Side-chain swaps in an antibody Fv modelled against UPF0223 protein H5S41_05740

The target is UPF0223 protein H5S41_05740, with the sequence: MNSQNYSYPLDPSWTTKEMEQVIAMFRAVEDAYEVGIDRSKILDCYRTFKQVVPSKAEEKQLGREFEKSSGYVLYQVVKAAQESSDKKIKMVGREND

The starting Fv has the sequences: VH: EVQLVESGGSVVQPGRALRLSCAASGIDFSSYLMYWVRQAPGKGLEWLGYITRVLSTTYYADSVKGRFTISRDNSKNTLYLQMNSLRIEDTAVYYCAKGQRLNSLGPNEIEVWGQGTTVTVSS VL: QSVLTQPRSVSGSPGQSVTISCTGTSSYDIDGSLVSWYQQHPGKAPKFMIYDDNKRPSGVPDRFSGSKSGNTASLIISGLQAEDEADYYCSSRGSDMKNVFGGGTQLTVL

In silico complex, binder last:
């Protein structure tokens, strides 16, 4: 059994609302891979996520931790939403499944 | 081969609770989105909800939201449906099913339905 | 009362083609969404027939096809056979991430 539940990264300085906004971003990333999600929802989640995590270095670190446990790539989901004109985004799964 | 086997269906009185289980075999259970669907006698299919593989995010039909809870235990290859505050209109055959393939490079995964378990809610 | 409207019944003779429609509403628009189709024989669990609007899972005959134009999805069954007599359901996901089934269509093969 190689899959594990993802443990959300916790920053003790985040309020409950800030933690929920970070979690919402990663739920949108998951939805983009597993079910498809509106492009606008990804972008809205990313905007509020960046208010909590304005540092690009911190964003990359959080994204790498999520990718390690899930195979889902925050950067690619956000890029797809930014570059697509489609209403919905559905990511293709990873090659090494 | 892939098998999904539901259990826990019974006859219960309104207002009671019941937990259904769905045992999966022949697949890597943790790799799939899982869902519950029901069908009342003589009626069409009604989607109840699903649970994602990584974050266990759940989404529910309005008809059951707040009363039903979907959970999964990947270590036991088991999906659960906790049904609270049961009503006569919850009488149905309950199916579990696995979601579609999540990637484009592996073998095709065929969405598989269980045979169903019957819940009858009556006074 | 589904937001996806299907005809209650359709019929056709062996060898003919039939089309089963599935239409969203103005507030539940399936243009830009993905639609799936399911077949159900009496007393049996549903069978997955079409996904992502027009793709067939392994083992589904190519006489079953799907399409979508605007707010209407279609299941097309060509070369009707007796075993195609069944109920057919469309399904989609809305922006609220909730699935829904259409009300179902009973196909009778004459």
């Amino acid at each position: 059994m190689n899959s594990q539940n993802y443990s959300y990264p916790l920053d003790p300085s985040w309020t409950t609302k800030e933690m929920e906004q970070v979690i919402a971003m990663f739920r949108a990333v998951e939805d983009a891979y597993e079910v498809g999600i509106d492009r606008s929802k990804i972008l809205d989640c990313y905007r509020t996520f960046k208010q909590v995590v304005p540092s690009k270095a911190e964003e990359k670190q959080l994204g790498r931790e999520f990718e390690k446990s899930s195979g889902y790539v925050l950067y690619q989901v956000v890029k797809a939403a930014q570059e697509s004109s489609d209403k919905k985004i559905k990511m293709v799964g990873r090659e090494n499944d | 081969e892939v098998q999904l086997v539901e259990s826990g269906g019974s006859v219960v009185q309104p207002g009671r609770a019941l937990r259904l289980s769905c045992a999966a075999s022949g697949i890597d259970f943790s790799s799939y989105l899982m869902y519950w669907v029901r069908q009342a006698p003589g009626k069409g299919l009604e989607w109840l909800g699903y649970i994602t593989r990584v974050l266990s995010t759940t989404y529910y039909a309005d008809s059951v939201k707040g009363r039903f809870t979907i959970s999964r235990d990947n270590s036991k290859n088991t999906l659960y449906l906790q049904m609270n505050s049961l009503r006569i209109e919850d009488t149905a055959v309950y199916y579990c099913a696995k979601g579609q393939r999540l990637n484009s490079l592996g073998p095709n995964e065929i969405e598989v339905w269980g045979q169903g378990t019957t819940v009858t809610v009556s006074s | 009362q589904s937001v996806l409207t299907q005809p209650r019944s359709v019929s056709g003779s062996p060898g003919q083609s039939v089309t089963i429609s599935c239409t969203g509403t103005s507030s539940y628009d399936i243009d830009g969404s993905l639609v799936s189709w399911y077949q159900q024989h009496p007393g049996k669990a549903p069978k997955f027939m079409i996904y992502d609007d027009n793709k067939r899972p392994s083992g589904v005959p190519d006489r079953f096809s799907g399409s979508k134009s605007g707010n209407t999805a279609s299941l097309i069954i060509s070369g009707l056979q007796a075993e195609d007599e069944a109920d057919y359901y469309c399904s989609s996901r809305g922006s609220d991430m909730k699935n829904v089934f259409g009300g179902g269509t009973q196909l009778t093969v004459l």

All structures and binding effects described here are computed predictions, and none comes from experiment.

The first trial combines H:L33I, H:R53E and L:S95G (H: and L: mark the binder's heavy and light chains, each numbered sequentially; target residues have no prefix). It is far inferior by the score and yields no reliable pose. Originally, H:L33 grazes E34 and V35, H:R53 hydrogen-bonds to E34, S70 and Y72, and L:S95 bonds to D38. A glutamate near E34 may be repelled, and glycine lacks serine's hydroxyl. The starting design remains the current lead.

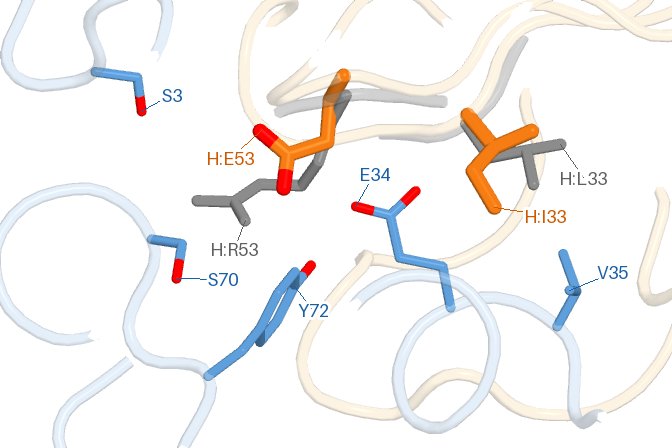
H:R53E and H:L33I overlaid on the earlier pose near E34, V35, S70 and Y72, with old side chains gray, new ones orange and target residues blue. Throughout, dashed lines are the polar contacts of just the one model drawn; the text goes by what most predictions agree on, which may be fewer bonds.

With H:Y59S, L:S33D and L:R93K, the predicted effect is strongly negative, and the model cannot place the binder confidently. H:Y59 normally rests against D31 and hydrogen-bonds to it, L:R93 lies against V35, and L:S33 brushes K88. Serine is probably too short to replace the tyrosine, though the three effects cannot be separated.

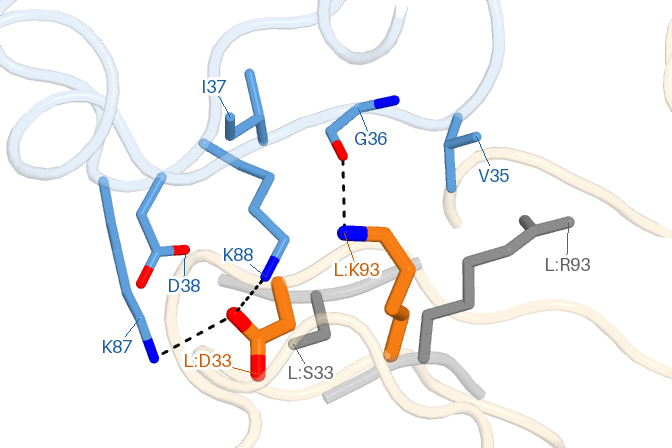
L:R93K and L:S33D with V35, D38, K87 and K88.

The pair H:S30F and H:L105M is predicted to be tolerated, without a clear gain. The phenylalanine reaches Q4, where serine had no stable partner. The methionine trades leucine's contact with E95 for one with V92 and a backbone hydrogen bond to K90. These extra contacts apparently add little, and neither swap is kept.

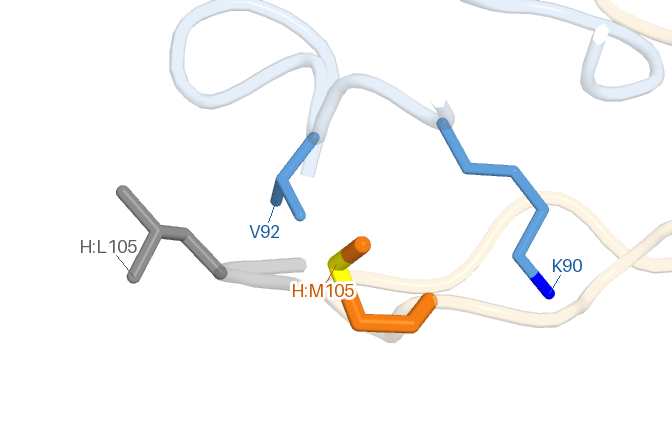
H:L105M beside K90 and V92, with the old binder overlaid on the new pose.

H:S104K with H:L105E is computed to be favorable and becomes the current lead. Neither new residue touches the target consistently, and the leucine's contact with E95 disappears, but nearby H:R101 gains a salt bridge to E95. The benefit may be indirect, through the conformation of CDR-H3; the contacts alone do not settle it.

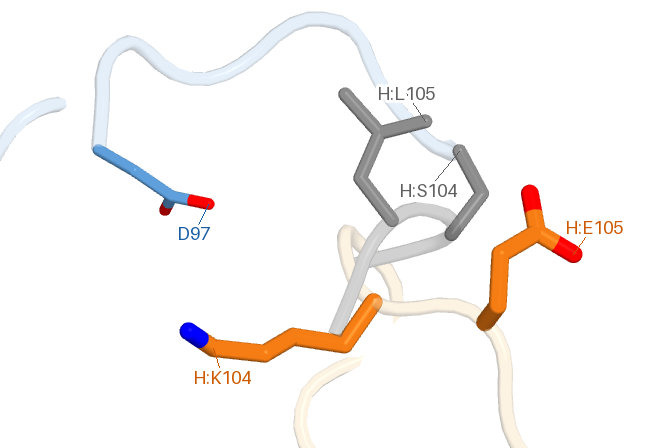
H:L105E and H:S104K near D97, with the old binder overlaid on the new pose.

Swapping in H:K104T and L:S95I is predicted to be severely damaging. Threonine only skims V92 and G93, while H:R101 and H:N103 lose their contacts with E95. Isoleucine presses on D38 where serine offered a hydrogen bond, and covering a carboxylate with hydrocarbon is usually costly. New light-chain contacts with K88 and K90 do not compensate.

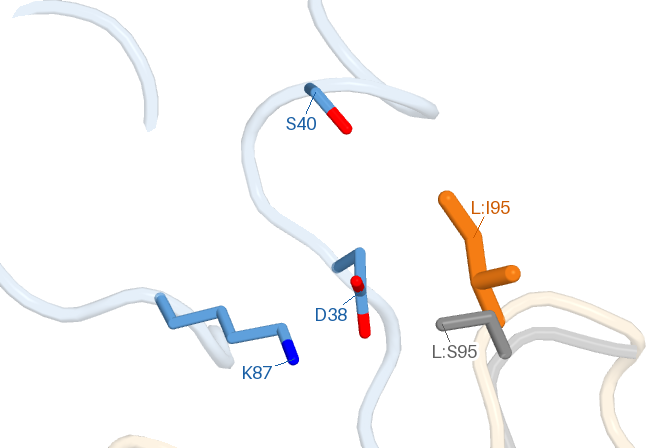
L:S95I with D38, S40 and K87.

The variant carrying H:L33R, H:L55T and L:G32S is far inferior by the score, with no dependable pose. In the current lead, H:L55 nestles among Y6, Y8, R27, E30 and F66, a partly aromatic pocket that a smaller, polar threonine would probably underfill. H:L33 and L:G32 make only glancing contacts, the latter with K87 and K88, but larger residues there could crowd the interface.

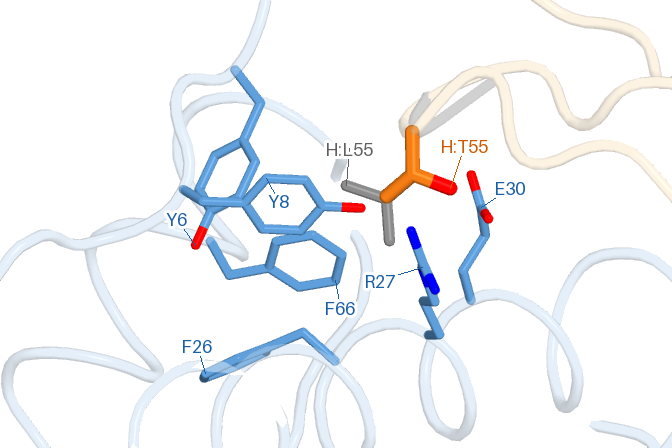
H:L55T overlaid on the earlier pose among Y6, Y8, R27, E30 and F66.

Together, H:Y50P and H:R53K are computed to be highly unfavorable, and the binding mode becomes uncertain. Proline removes the ring lying on V35 and may distort the strand leading into CDR-H2. Lysine keeps the charge for H:R53's salt bridge to E95 in the current lead, but may not reproduce its bonds to Y72 and the S70 backbone.

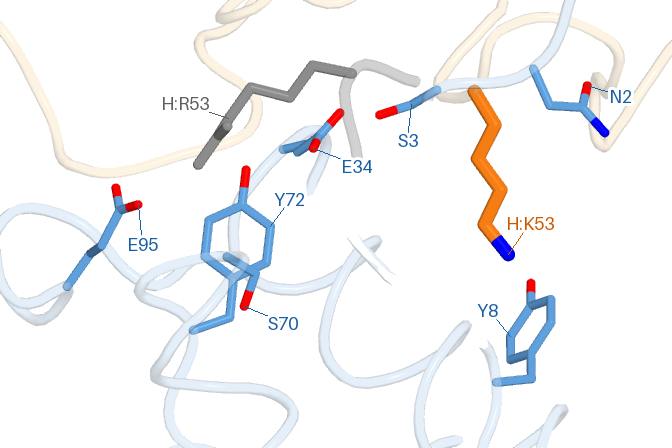
H:R53K overlaid on the earlier pose near E34, S70, Y72 and E95.

Replacing tyrosines through H:Y35N, H:Y50D and H:Y59L has a large negative predicted effect. H:Y50's contact with V35 goes, as do H:Y35's slight one and H:Y59's bond to D31. The pose shifts: H:D50 forms a salt bridge with R27, H:L59 grazes R27, and H:T52 and H:R53 leave E34. A new charge pair seems a poor exchange for the original fit.

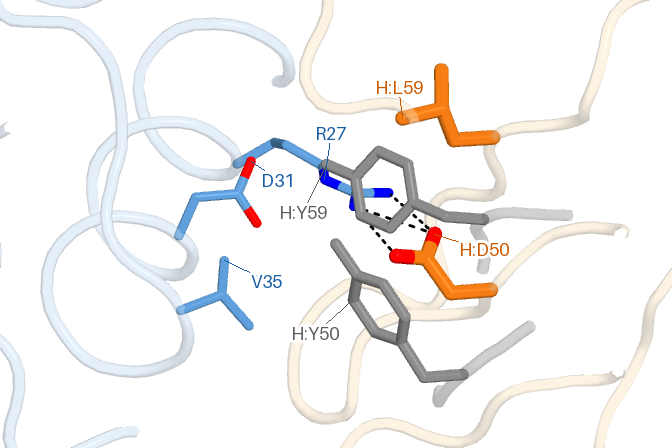
H:Y50D and H:Y59L with R27, D31 and V35.

L:L34F and L:G94A leave the design about level by the score. Phenylalanine lies against K88 and K90, where leucine only skirted K90, and alanine stays as marginal to K88 as glycine was. This edge seems to accept extra bulk without rewarding it, and the current lead stands.

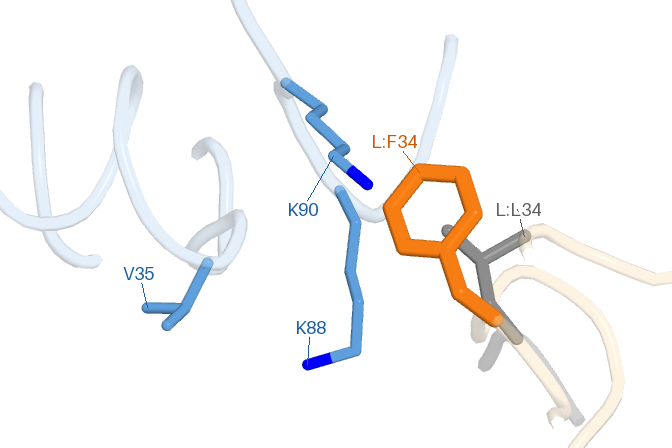
L:L34F beside V35, K88 and K90.

H:Y50M, H:L55K and L:R93I are jointly predicted to be very damaging, leaving no trustworthy pose. Lysine would bring charge into the leucine's pocket, close to R27. The other swaps alter two residues flanking V35, and isoleucine cannot supply the hydrogen bond that L:R93 makes to its backbone in the current lead.

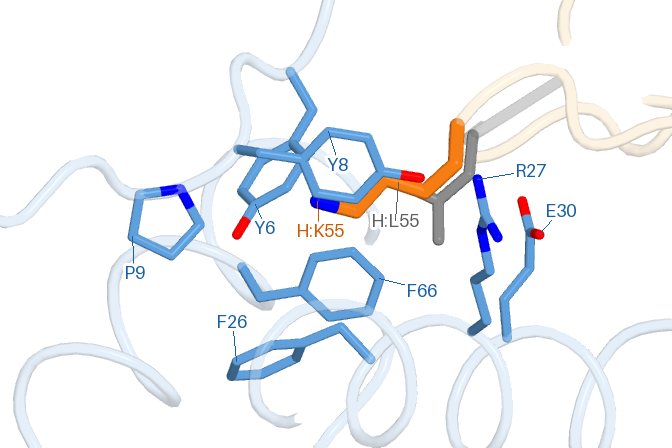
H:L55K overlaid on the earlier pose among Y6, Y8, R27, E30 and F66.

The aromatic set H:Y50F, H:T52Y and H:L55Y is inferior by the score. H:F50 still covers V35. H:Y52 spreads across E30, D31, E34 and V35, but bonds to D31 instead of E30. H:Y55 retains much of the pocket and bonds to S69, while leaving R27. The backbone bonds from positions H:53 to H:55 onto E34 and E30 are lost, suggesting that the larger rings push the loop out of register.

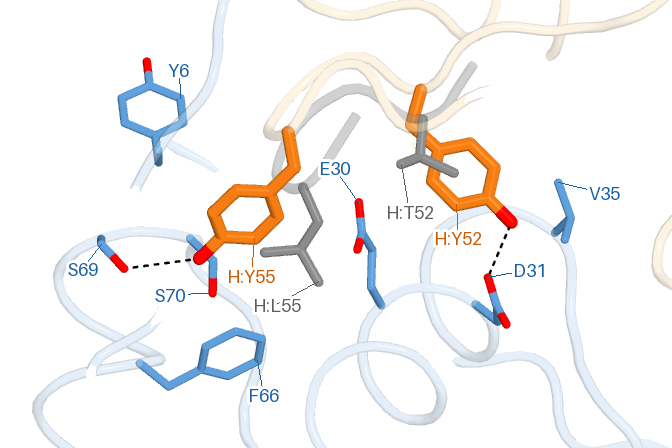
H:L55Y and H:T52Y with Y6, E30, D31, F66 and S69.

For H:T52V, H:T57I and H:Y59D, the computed outcome is strongly unfavorable, and no convincing pose emerges. Both threonines hydrogen-bond to E30, which their nonpolar replacements cannot do through the side chain. Aspartate also puts a negative charge where tyrosine bonded to D31. The set probably strips this acidic patch of needed donors.

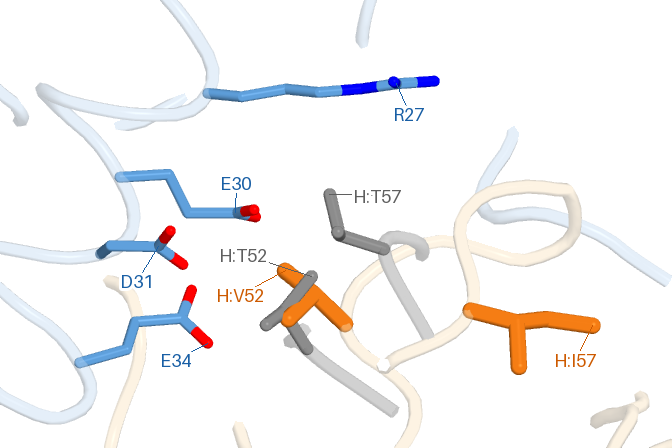
H:T52V and H:T57I overlaid on the earlier pose near R27, E30, D31 and E34.

H:Y50F together with H:R101V has an essentially neutral predicted effect and is not adopted. Phenylalanine preserves the contact with V35, so the tyrosine hydroxyl appears dispensable. Valine gives up the salt bridge to E95, and H:N103 also leaves that residue. This casts doubt on the bridge as the source of the earlier gain.

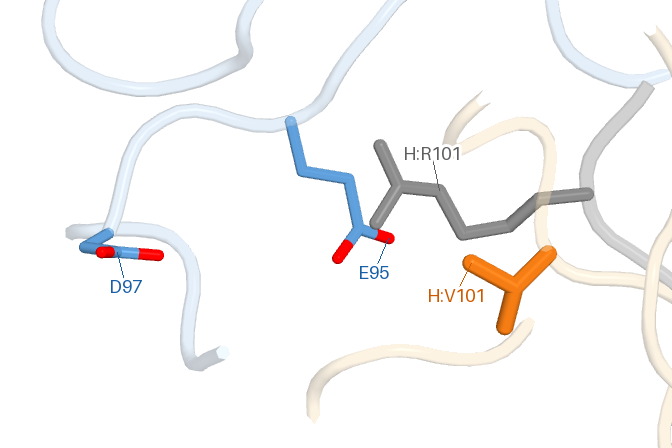
H:R101V near E95 and D97.

A design with H:R53A and L:R93D is far inferior by the score and has no settled pose. Alanine cannot reach H:R53's side-chain partners, including Y72 and E95, and aspartate is ill suited to donate to the V35 backbone. Losing both arginines also makes the binder more negative against an acidic surface, a plausible further cost.

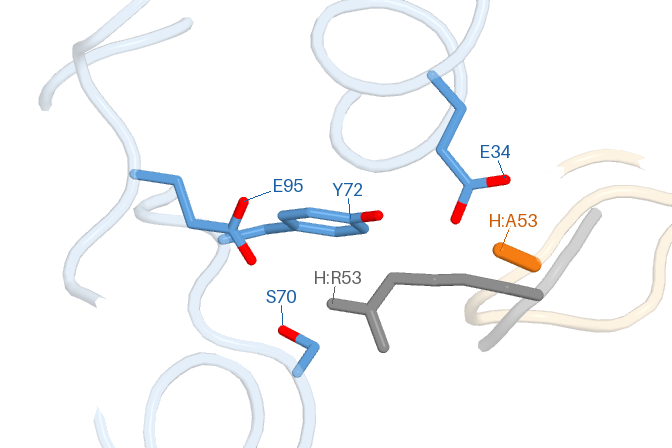
H:R53A overlaid on the earlier pose near E34, S70, Y72 and E95.

The combination of H:L102H, H:P107F and L:S33E is predicted to be advantageous and becomes the current lead. Histidine keeps leucine's contact with E34 but drops V35 and K90. Phenylalanine meets G36, K88, I89 and K90, where proline had no lasting contact. Glutamate turns a faint contact with K88 into salt bridges to K87 and K88, despite the like charge of nearby D38. H:N103 gains bonds to the Y33 and G93 backbones, and H:V54 one to E34, while the H:R101 bridge and H:R53's bond to S70 lapse. No swap can be credited individually.

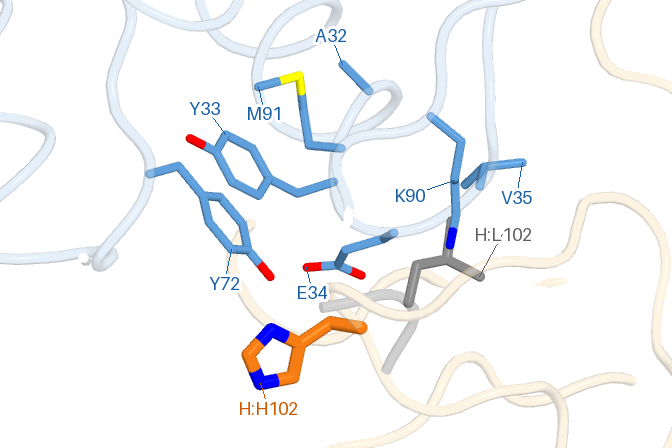
H:L102H with Y33, E34, V35 and K90.

H:N103Q with H:K104T is computed to be markedly unfavorable. The longer glutamine loses asparagine's bonds to Y33 and G93, and threonine loses the backbone bond that H:K104 now makes to K90. H:H102 leaves E34, and H:F107 leaves G36 and K88, so CDR-H3 seems to loosen as a unit. H:K104T again accompanies a large loss, though it is never tested alone.

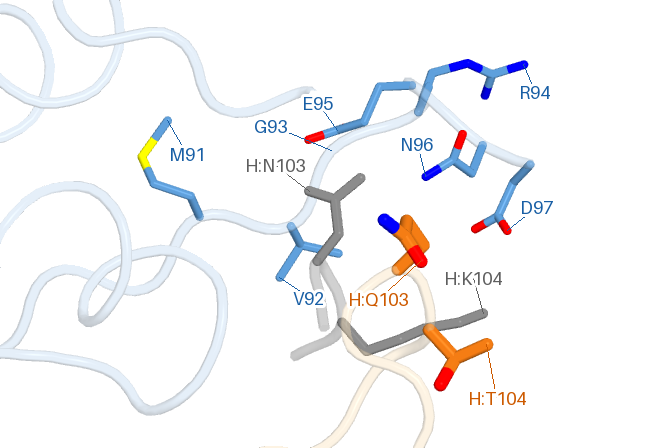
H:N103Q and H:K104T near V92, G93, E95 and D97.

The predicted effect of H:Y50V and H:Y59G is sharply negative, with no credible pose. Valine offers V35 less surface than the ring did, and glycine removes both the packing and the hydrogen bond at D31. Together they probably hollow out this side of the interface.

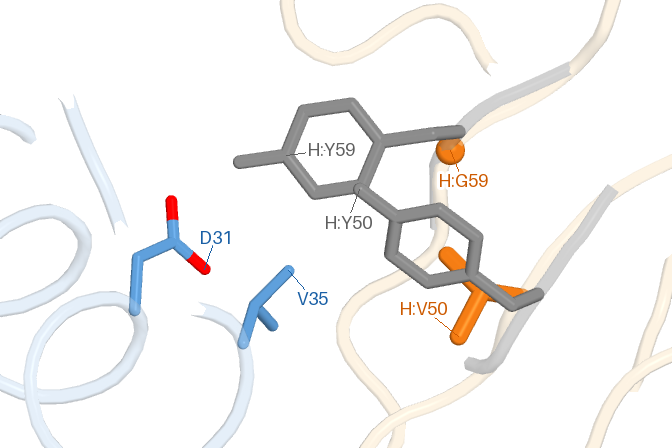
H:Y59G and H:Y50V overlaid on the earlier pose near D31 and V35.

The best design overall carries H:L102H, H:S104K, H:L105E, H:P107F and L:S33E. It is far superior to the start by the score, and its interface is modelled with confidence.

Its sequences are: VH: EVQLVESGGSVVQPGRALRLSCAASGIDFSSYLMYWVRQAPGKGLEWLGYITRVLSTTYYADSVKGRFTISRDNSKNTLYLQMNSLRIEDTAVYYCAKGQRHNKEGFNEIEVWGQGTTVTVSS VL: QSVLTQPRSVSGSPGQSVTISCTGTSSYDIDGELVSWYQQHPGKAPKFMIYDDNKRPSGVPDRFSGSKSGNTASLIISGLQAEDEADYYCSSRGSDMKNVFGGGTQLTVL

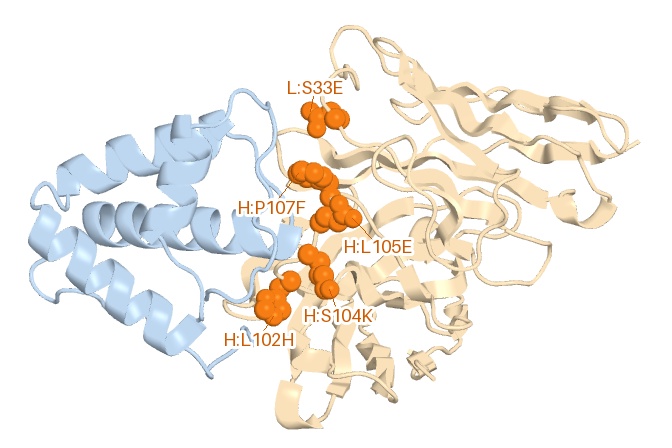
The whole final complex, with the target pale blue, the binder pale orange and the side chains that differ from the start as orange spheres.

The predictions favor an intact CDR-H2 against the target helix bearing E30, D31, E34 and V35. This means small hydroxyl donors at H:52 and H:57 for E30, tyrosine at H:59 for D31, arginine at H:53 beside E34 and Y72, and leucine at H:55 in the pocket by Y6, Y8 and F66. V35 is best covered by an aromatic ring at H:50, with arginine at L:93 alongside, and D38 suits serine at L:95.

The predicted gains come from CDR-H3 and CDR-L1, near the target's loop from K87 to G93. There the favored arrangement has asparagine at H:103 bonding to the target backbone, lysine at H:104, an aromatic at H:107 and glutamate at L:33 facing K87 and K88. The predictions discourage extra bulk in CDR-H2, removal of donors or addition of acids at the acidic helix, and loss of the rings at H:50 and H:59. Because every trial combines swaps, these preferences are inferred from groups and remain unproven for single residues.